# Mutating a nanobody against a DUF3052 protein

The target is a bacterial DUF3052 domain-containing protein.

Target sequence: MAGYSGKSLVDKLGIKPRTRIAILNAPRGYRKTLGKLPPGVTVTATASGSFPFIHFFTPSRDILEAQLSALLRALAPAGTLWISWPKKSSGVETDITEDVVRAVALPTGLVDVKVAAIDGVWSGLKLVRRLKNRT

Starting nanobody, numbered sequentially along the chain: EVQLVESGGGTVQPGGSLRLSCEVSGTGFIILEMGWDRQAPGKQRELVATIIGDRKIKYADSVKGRFAISRDKDKNTVYLEMNNLKPEDTAVYYCDVYIFGLRRVRVTSSWGQGTQVTVSS

Computed backbone of the complex, before any changes:
């Protein structure tokens, strides 16, 4: 029965040692949920600069649409963008589904890589730039 | 633009019960979490109970089995049923919400002015 991962959340997200990462609008306790980070990881809560790894949380499609350009400007050419939204089963109000994230993100030149549960409330979709857009 | 109105505090004898409520109102946000913190004189503020969305619930160990948190989504109201109250439950109880702001894209917390709970014989 293959089809789920027993990996830590850090491993599922692909957070590497000695990486500067941005985690934006994270829910309360997210740093505890992440657990132990690899050595040399630095975490910021703003997208000021260029980041190999960005994780953006939002329950609102309008917000995702409005912020995506800024996220792309902050994303290093070979970087990873995780977008997270509340699961329908969580009871948190949202107009975002996995398909909505794709509909918003893919036209910008991103490609989806995988989906993962972040915790019992949040799901995430891993996105990277298409190879031709990594200049 | 988030407004919180707590009620239901008061004075009871040990073993008594109280029900706290907190009505959340305003626009321009999505509620992520609702809950209760408390602060006794001379102590640090501590988490009592939280509910995420309408189903993930956490309690402080000191209140498990005695307190119950619930939410009425139609009224945006969170409740704390407090049973078998003890003198050490004496504190100001604060309604606490975590919201995702729709105008300013950020997660923030807000809390009310608090309601006094006193358990004394």
């Amino acid at each position: 029965m293959a089809g789920y991962s027993g990996k830590s959340l850090v491993d599922k997200l692909g957070i590497k040692p000695r990486t500067r990462i941005a985690i934006l609008n994270a829910p309360r306790g997210y740093r505890k949920t992440l657990g132990k980070l690899p050595p040399g990881v630095t975490v910021t809560a703003t997208a000021s600069g260029s980041f190999p790894f960005i994780h953006f949380f939002t329950p609102s499609r309008d917000i995702l649409e409005a912020q995506l350009s800024a996220l792309l400007r902050a994303l290093a050419p070979a970087g990873t963008l995780w977008i997270s939204w509340p699961k329908k089963s969580s009871g948190v109000e949202t107009d975002i589904t996995e398909d909505v994230v794709r509909a918003v993100a893919l036209p910008t030149g991103l490609v989806d890589v995988k989906v993962a549960a972040i915790d019992g409330v949040w799901s995430g979709l891993k996105l990277v730039r298409r190879l031709k857009n990594r200049t | 633009e988030v407004q919180l109105v707590e009620s239901g505090g008061g004075t009871v004898q040990p073993g008594g019960s109280l029900r706290l409520s907190c009505e959340v109102s305003g626009t321009g946000f999505i509620i992520l979490e609702m809950g209760w913190d408390r602060q006794a004189p001379g102590k640090q503020r501590e988490l009592v109970a939280t509910i995420i969305g309408d189903r993930k619930i956490k309690y402080a160990d000191s209140v498990k089995g005695r307190f119950a948190i619930s939410r009425d989504k139609d009224k945006n109201t969170v409740y704390l049923e407090m049973n078998n109250l003890k003198p050490e439950d004496t504190a100001v109880y604060y309604c606490d919400v975590y919201i995702f702001g729709l105008r300013r894209v950020r997660v923030t917390s807000s809390w009310g002015q608090g309601t006094q709970v006193t358990v004394s014989s």

Every structure and every effect on binding described here is a computed prediction, not a measurement.

## CDR3 and CDR2 against the target's loops

In the binder's CDR3, Val107 rests against target Asn25, while Ser109 has no steady partner. Would p.Val107Thr + p.Ser109Thr bind better or worse than the starting design?

Better, by prediction, and this variant becomes the parent, the design on which further mutations are made. Thr107 still rests against Asn25, and Thr109 hydrogen-bonds to target Arg28. That bond may explain the gain, although this step cannot separate the two mutations.

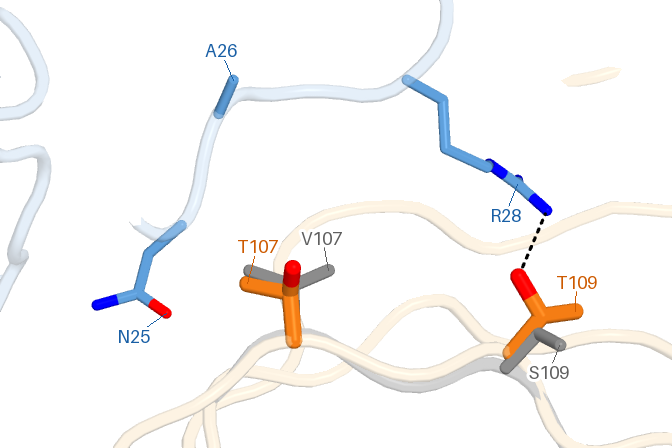
Close-up of p.Val107Thr + p.Ser109Thr, with old side chains in gray, new ones in orange, and target Asn25, Ala26 and Arg28 in blue. The close-ups each come from a single predicted structure, whose polar contacts are dashed; a bond that most other predictions lack is treated as absent in the text.

Binder Gly53 in CDR2 grazes target Ser90, Gly91 and Val92, and Arg106 in CDR3 grazes target Asn25. After p.Gly53Ser + p.Arg106Lys, does the nanobody bind more or less avidly?

Less avidly, the prediction suggests, so the parent stays. Ser53 brushes only Ser90, and Lys106 still brushes Asn25. Binder Lys56 gains contact with target Gly120, but binder Leu32, Asp54 and Thr109 lose their links to target Trp122, Ser90 and Arg28, respectively. Replacing a flexible glycine may reshape CDR2, though either mutation could be responsible.

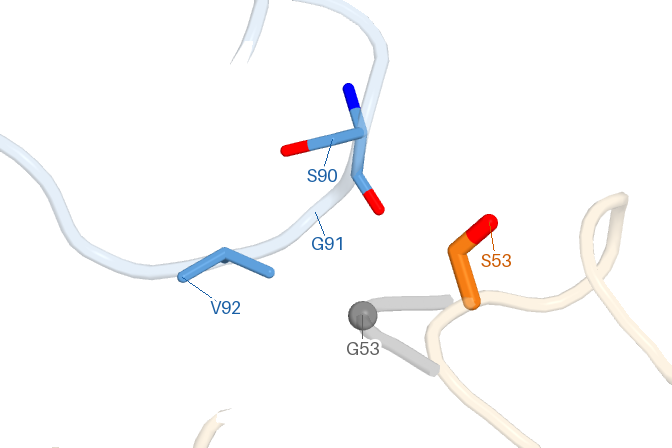
The p.Gly53Ser mutation beside target Ser90, Gly91 and Val92.

Also in CDR2, Ile52 lies against target Val121, and Arg55 skims target Ser89 and Ser90. Does p.Ile52Thr + p.Arg55Ser compromise recognition?

Yes, predicted recognition suffers badly. The variant cannot be placed reliably on the target, so there are no new contacts to interpret. Shortening both side chains may leave CDR2 too little to hold on with.

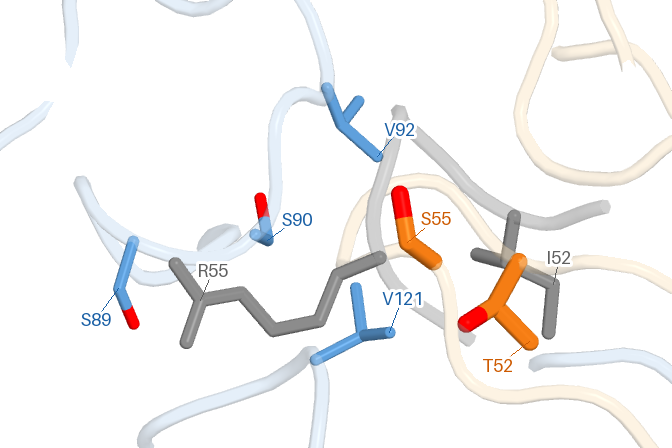
The p.Ile52Thr + p.Arg55Ser pair with target Ser89, Ser90, Val92 and Val121.

Binder Thr109 hydrogen-bonds to the positively charged target Arg28. Is it true that p.Thr109Asp would outperform the parent?

No, it is predicted to underperform. Asp109 does form a salt bridge with Arg28, and backbone hydrogen bonds appear from binder Val97 to target Arg28 and from binder Val105 and Thr107 to target Asn25. The backbone bond between binder Asp54 and target Ser90 goes. These contacts do not readily explain the loss. Perhaps another acid crowds the negative charge around an arginine already paired with binder Glu33 and Asp96.

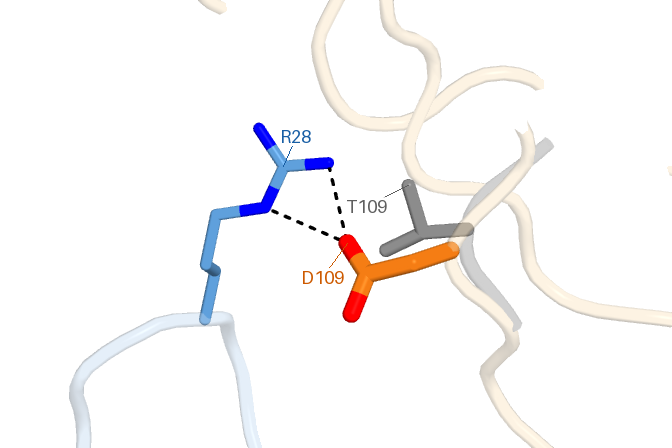
The p.Thr109Asp mutation next to target Arg28.

In CDR3, Tyr98 hydrogen-bonds to the backbone of target Ala26 and lies along target Pro27 and Arg28, while Val105 sits against target Ile63 and Gln67. Were the binder to carry p.Tyr98Trp + p.Val105Asn, how would it fare?

Far worse than the parent, as computed. Trp98 touches Ala26, Pro27 and Arg28 but lacks the hydrogen bond. Asn105 keeps valine's partners and adds hydrogen bonds to target Asn25 and Gln67. Meanwhile, binder Leu32 leaves target Trp122, and binder Thr107 leaves Asn25. The larger ring may shift the binder, but this step alone cannot assign the blame.

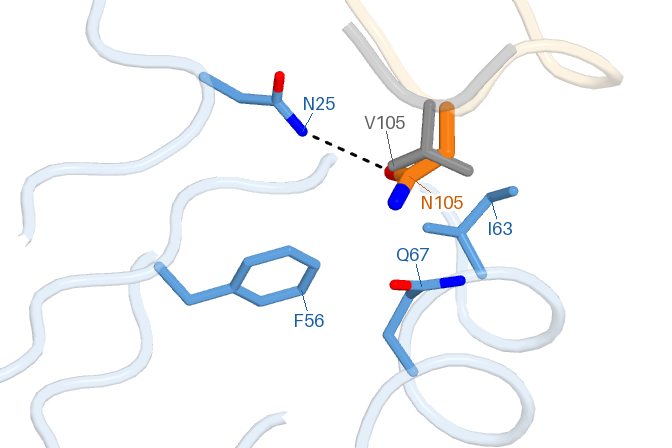
The p.Val105Asn mutation among target Asn25, Phe56, Ile63 and Gln67.

## CDR1 and its neighbors

Ile30 in CDR1 contacts target Pro59 and Glu93, and binder Gly53 sits lightly beside target Ser90 to Val92. Is p.Ile30Val + p.Gly53Thr favorable or unfavorable for binding?

Strongly unfavorable in the prediction, which finds no trustworthy arrangement of the complex. Valine offers less nonpolar surface, and branched threonine restricts the backbone. Both steps that replace Gly53 lose ground, which hints that glycine matters there, but neither tests it alone.

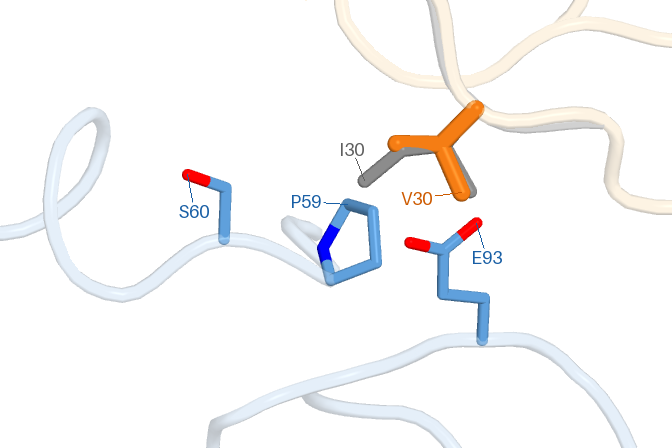
The p.Ile30Val mutation, with the variant overlaid on the parent's pose, near target Pro59, Ser60 and Glu93.

Glu33, also in CDR1, lies against target Arg28 and forms a salt bridge with it. Would p.Glu33Trp bind better or worse than the parent?

Much worse, according to the prediction. Trp33 still touches Arg28, and binder Tyr98 gains a hydrogen bond to that arginine's backbone, but the salt bridge and the bond from binder Thr109 are gone. An aromatic ring can stack on arginine, yet here it seems a poor substitute for an opposite charge.

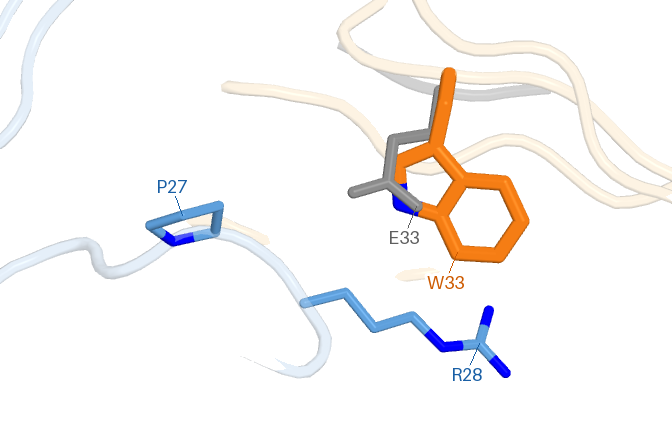
The p.Glu33Trp mutation beside target Pro27 and Arg28.

## CDR3 between the target's Ile63 helix and Arg28 loop

Binder Val105 leans on Ile63 and Gln67 in a target helix. After p.Val105Lys, is binding more or less avid?

It is expected to be less avid. Lys105 keeps Ile63 but loses Gln67. Elsewhere, binder Leu32 reaches target Pro59 and binder Thr107 gains a backbone bond to target Asn25, while binder Thr109 releases target Arg28. A long, charged side chain probably fits poorly against this partly nonpolar surface.

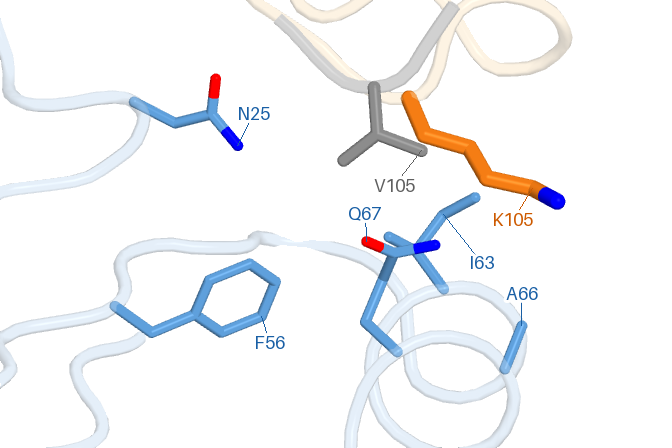
The p.Val105Lys mutation with target Asn25, Ile63, Ala66 and Gln67.

Binder Tyr98, as before, bonds to the backbone of target Ala26 and covers target Pro27 and Arg28. Does p.Tyr98Trp on its own compromise recognition?

Yes, modelled recognition falls sharply. Trp98 touches only Arg28, binder Leu32 comes off target Trp122, and binder Thr109 loses its bond to Arg28. Tyrosine apparently supplies both a ring that fits and a hydroxyl that reaches the backbone. This mutation could by itself account for the earlier loss with Asn105, whose own effect remains unknown.

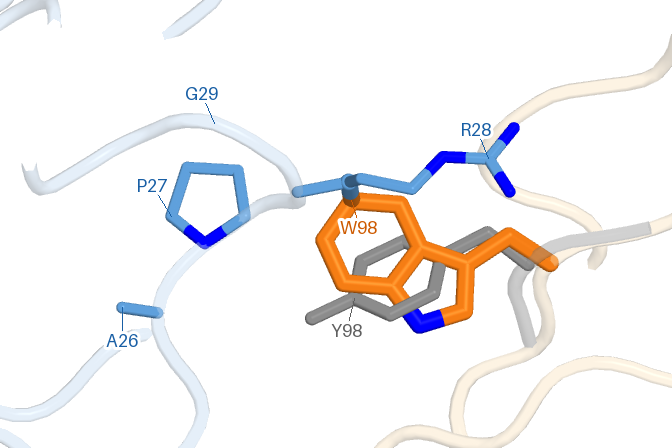
The p.Tyr98Trp mutation along target Ala26, Pro27, Arg28 and Gly29.

Binder Phe100 nestles among target Asn25, Thr58, Pro59 and Ile63. Is it true that p.Phe100Leu would outperform the parent?

No, its predicted binding is weaker. Leu100 loses Thr58 while keeping the other partners. Farther away, binder Ile30, Leu32 and Asp54 lose their links to target Glu93, Trp122 and Ser90, respectively. The broad, flat ring may seat the whole binder in a way that the smaller leucine cannot, although both are hydrophobic.

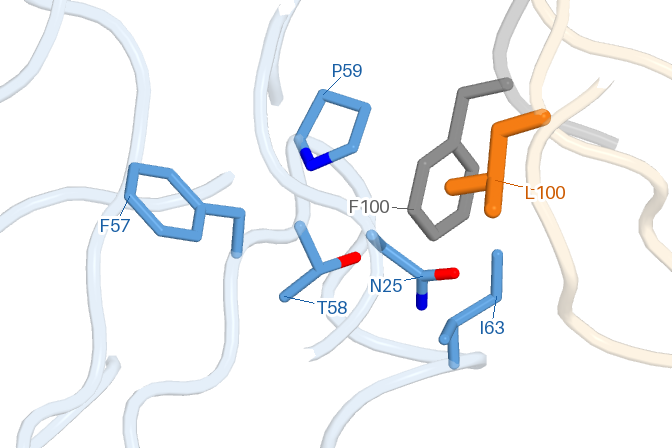
The p.Phe100Leu mutation among target Asn25, Thr58, Pro59 and Ile63.

## CDR1 and CDR2 at target Arg28, Val121 and Trp122

Binder Glu33 pairs with target Arg28, and binder Ile52 meets target Val121. With p.Glu33Asp + p.Ile52Thr, how would the nanobody fare against the parent?

Far worse, by prediction, and with no dependable bound structure. Aspartate keeps the charge but shortens its reach, while threonine brings a hydroxyl to a nonpolar contact. Either or both may matter.

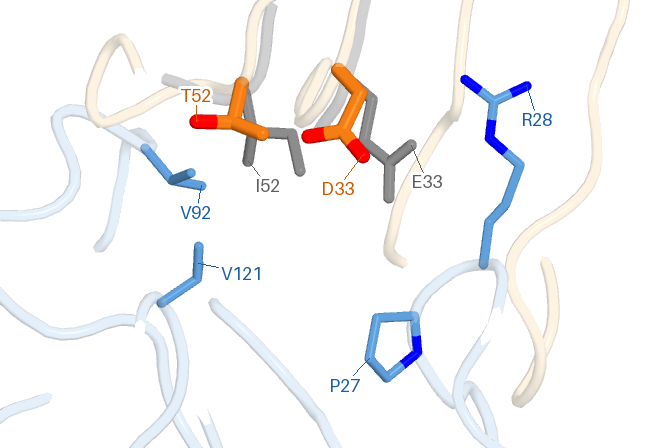
The p.Glu33Asp + p.Ile52Thr variant overlaid on the parent's pose, with target Pro27, Arg28, Val92 and Val121.

Leu32 in CDR1 rests on target Trp122. Is p.Leu32Phe favorable or unfavorable?

Highly unfavorable, as computed. The binder's position becomes too uncertain for contacts to explain why. One possibility is that the space beside Trp122 accepts leucine but not a larger, rigid ring.

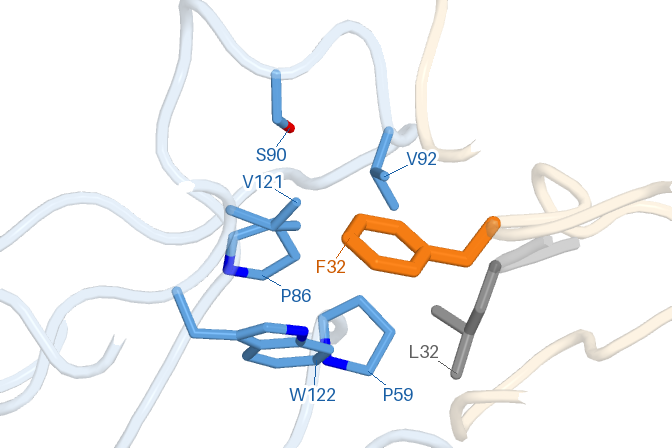
The p.Leu32Phe variant overlaid on the parent's pose, near target Pro59, Val92, Val121 and Trp122.

## Along CDR3 and CDR2

Binder Val105 still lies against target Ile63 and Gln67. Would p.Val105Gly, which removes the side chain, bind better or worse than the parent?

Better, the prediction says, and it becomes the new parent, retaining Thr107 and Thr109. Valine's packing gives way to backbone hydrogen bonds, from binder Gly105 and Thr107 to target Asn25 and from binder Arg104 to target Gln67. Glycine plausibly lets CDR3 settle closer. The gain comes even though binder Asp54 and Thr109 lose their bonds to target Ser90 and Arg28, so neither bond appears essential.

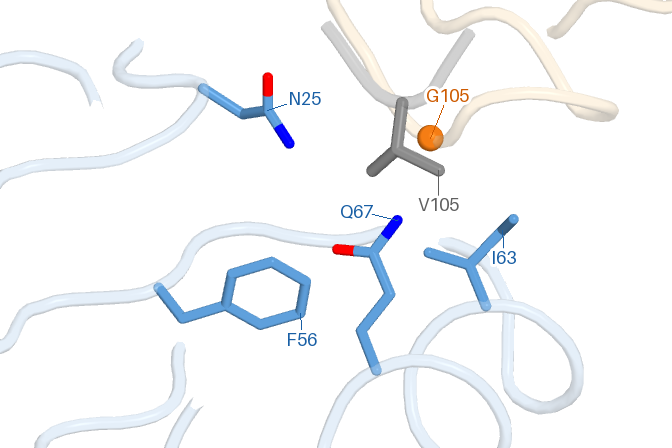
The p.Val105Gly mutation with target Asn25, Phe56, Ile63 and Gln67.

Binder Ile52, so far changed only alongside other residues, touches target Val121 in this parent too. After p.Ile52Thr alone, does the nanobody bind more or less avidly?

Less avidly, as modelled. Thr52 hardly reaches Val121. Binder Asp54 regains its backbone bond to target Ser90 and meets target Gly120 and Val121, without making up the difference. The hydrophobic match between isoleucine and valine seems worth keeping, and its loss may contribute to both earlier setbacks involving Thr52.

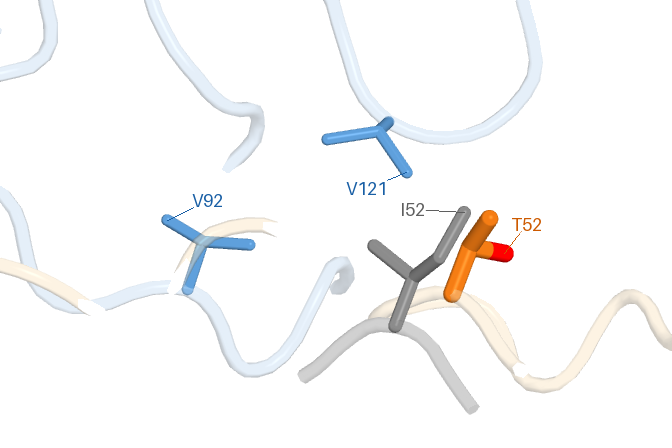
The p.Ile52Thr mutation facing target Val92 and Val121.

Thr50 in CDR2 makes only glancing contact with target Arg28. Does p.Thr50Glu compromise recognition?

No, predicted recognition is about the same, and the mutation is not carried forward. Glu50 forms a salt bridge with Arg28, and binder Asp54 recovers its backbone bond to target Ser90, but binder Lys58 comes close to target Lys32. Repulsion between the lysines may offset the gains, or the arginine may already have enough acidic partners.

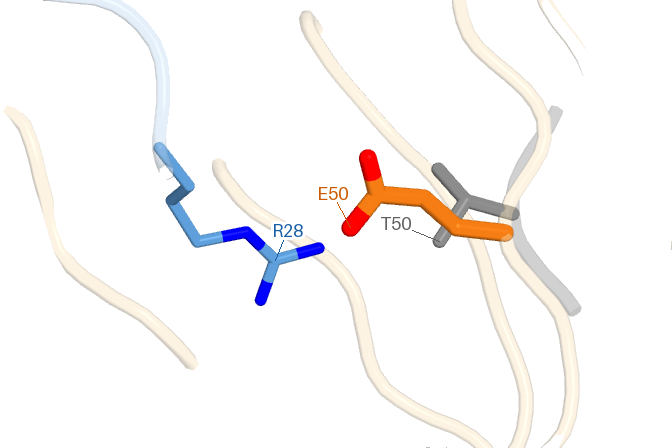
The p.Thr50Glu mutation near target Arg28.

Binder Tyr98 engages target Ala26 to Arg28, and binder Phe100 contacts target Asn25, Thr58, Pro59 and Ile63. Is it true that p.Tyr98Ile + p.Phe100Leu would beat the parent?

No, it is predicted to fall far short, and no convincing complex emerges. Both rings and the tyrosine hydroxyl are gone. Leu100 alone is harmful in the previous parent, and Ile98 probably adds to the damage, though it is not tested separately.

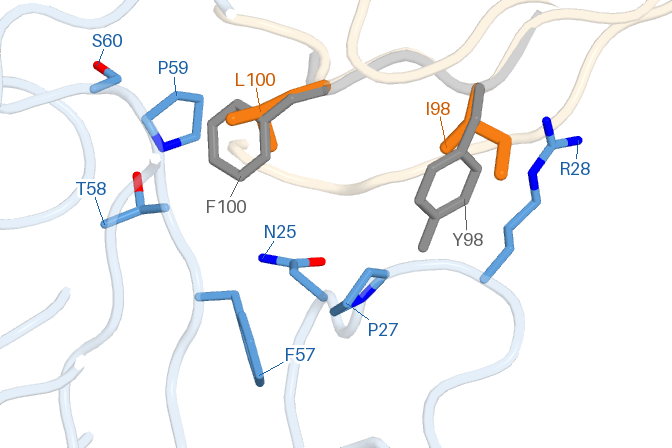
The p.Tyr98Ile + p.Phe100Leu variant overlaid on the parent's pose, with target Asn25, Pro27, Arg28, Thr58 and Pro59.

Binder Gly105 holds target Asn25 through a backbone hydrogen bond. Were the binder to carry p.Gly105Tyr, how would it fare?

Far worse than the parent in predicted binding. Tyr105 keeps that bond and spreads over target Ile63, Ala66 and Gln67, while binder Leu32 gains target Pro59. However, binder Arg104 loses its backbone bond to Gln67. Bulk here may prop CDR3 away from the helix, which would fit glycine doing better than valine, and valine better than lysine.

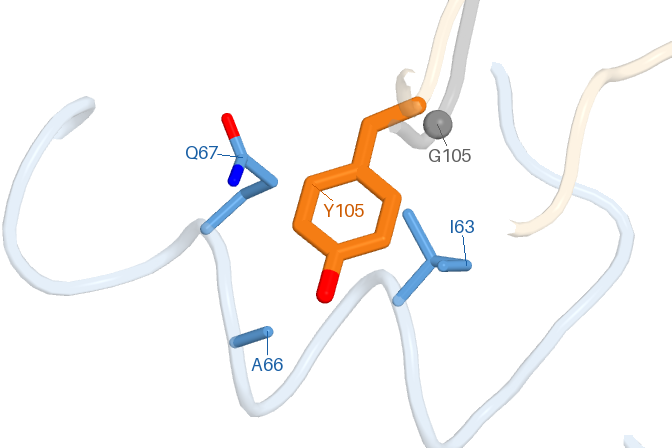
The p.Gly105Tyr mutation against target Ile63, Ala66 and Gln67.

## The whole interface

The best design carries p.Val105Gly + p.Val107Thr + p.Ser109Thr. It is predicted to bind far better than the start, with a confidently modelled interface.

Final sequence: EVQLVESGGGTVQPGGSLRLSCEVSGTGFIILEMGWDRQAPGKQRELVATIIGDRKIKYADSVKGRFAISRDKDKNTVYLEMNNLKPEDTAVYYCDVYIFGLRRGRTTTSWGQGTQVTVSS

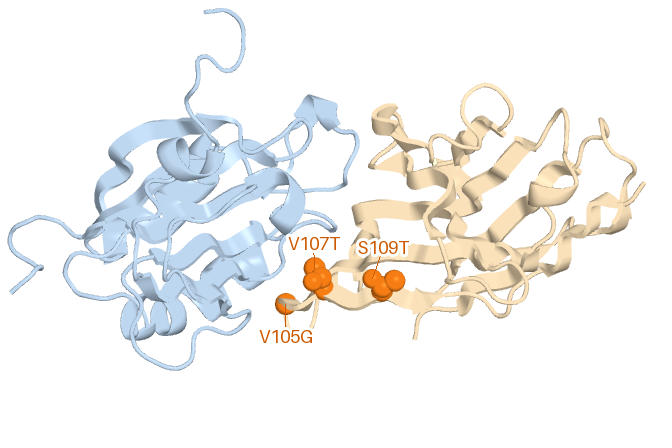
The final complex, with the target in pale blue, the binder in pale orange, and side chains that differ from the start as orange spheres.

What, then, does this target want? Around target Arg28, the predictions favor salt bridges from binder Glu33 and Asp96, with binder Tyr98 lying along the same loop and bonding to the backbone of target Ala26. Nearby, they favor the aromatic ring of binder Phe100 against target Asn25, Thr58, Pro59 and Ile63.

They also favor medium-sized aliphatic side chains, with binder Leu32 on target Trp122 and binder Ile52 on target Val121. Binder Ile30 on target Pro59 and Glu93, binder Arg55 on target Ser89, and binder Gly53 seem worth preserving, though the evidence comes only from paired mutations.

In CDR3, the predictions prefer glycine at 105, which appears to let the backbone bond to both target Asn25 and Gln67, and threonines at 107 and 109, taken as a pair. They argue against extra bulk at binder positions 32, 98 and 105, against trimming 52 or 100, and against trading the acid at 33 for a ring. Further acids aimed at target Arg28 bring no predicted benefit, even when they form a salt bridge.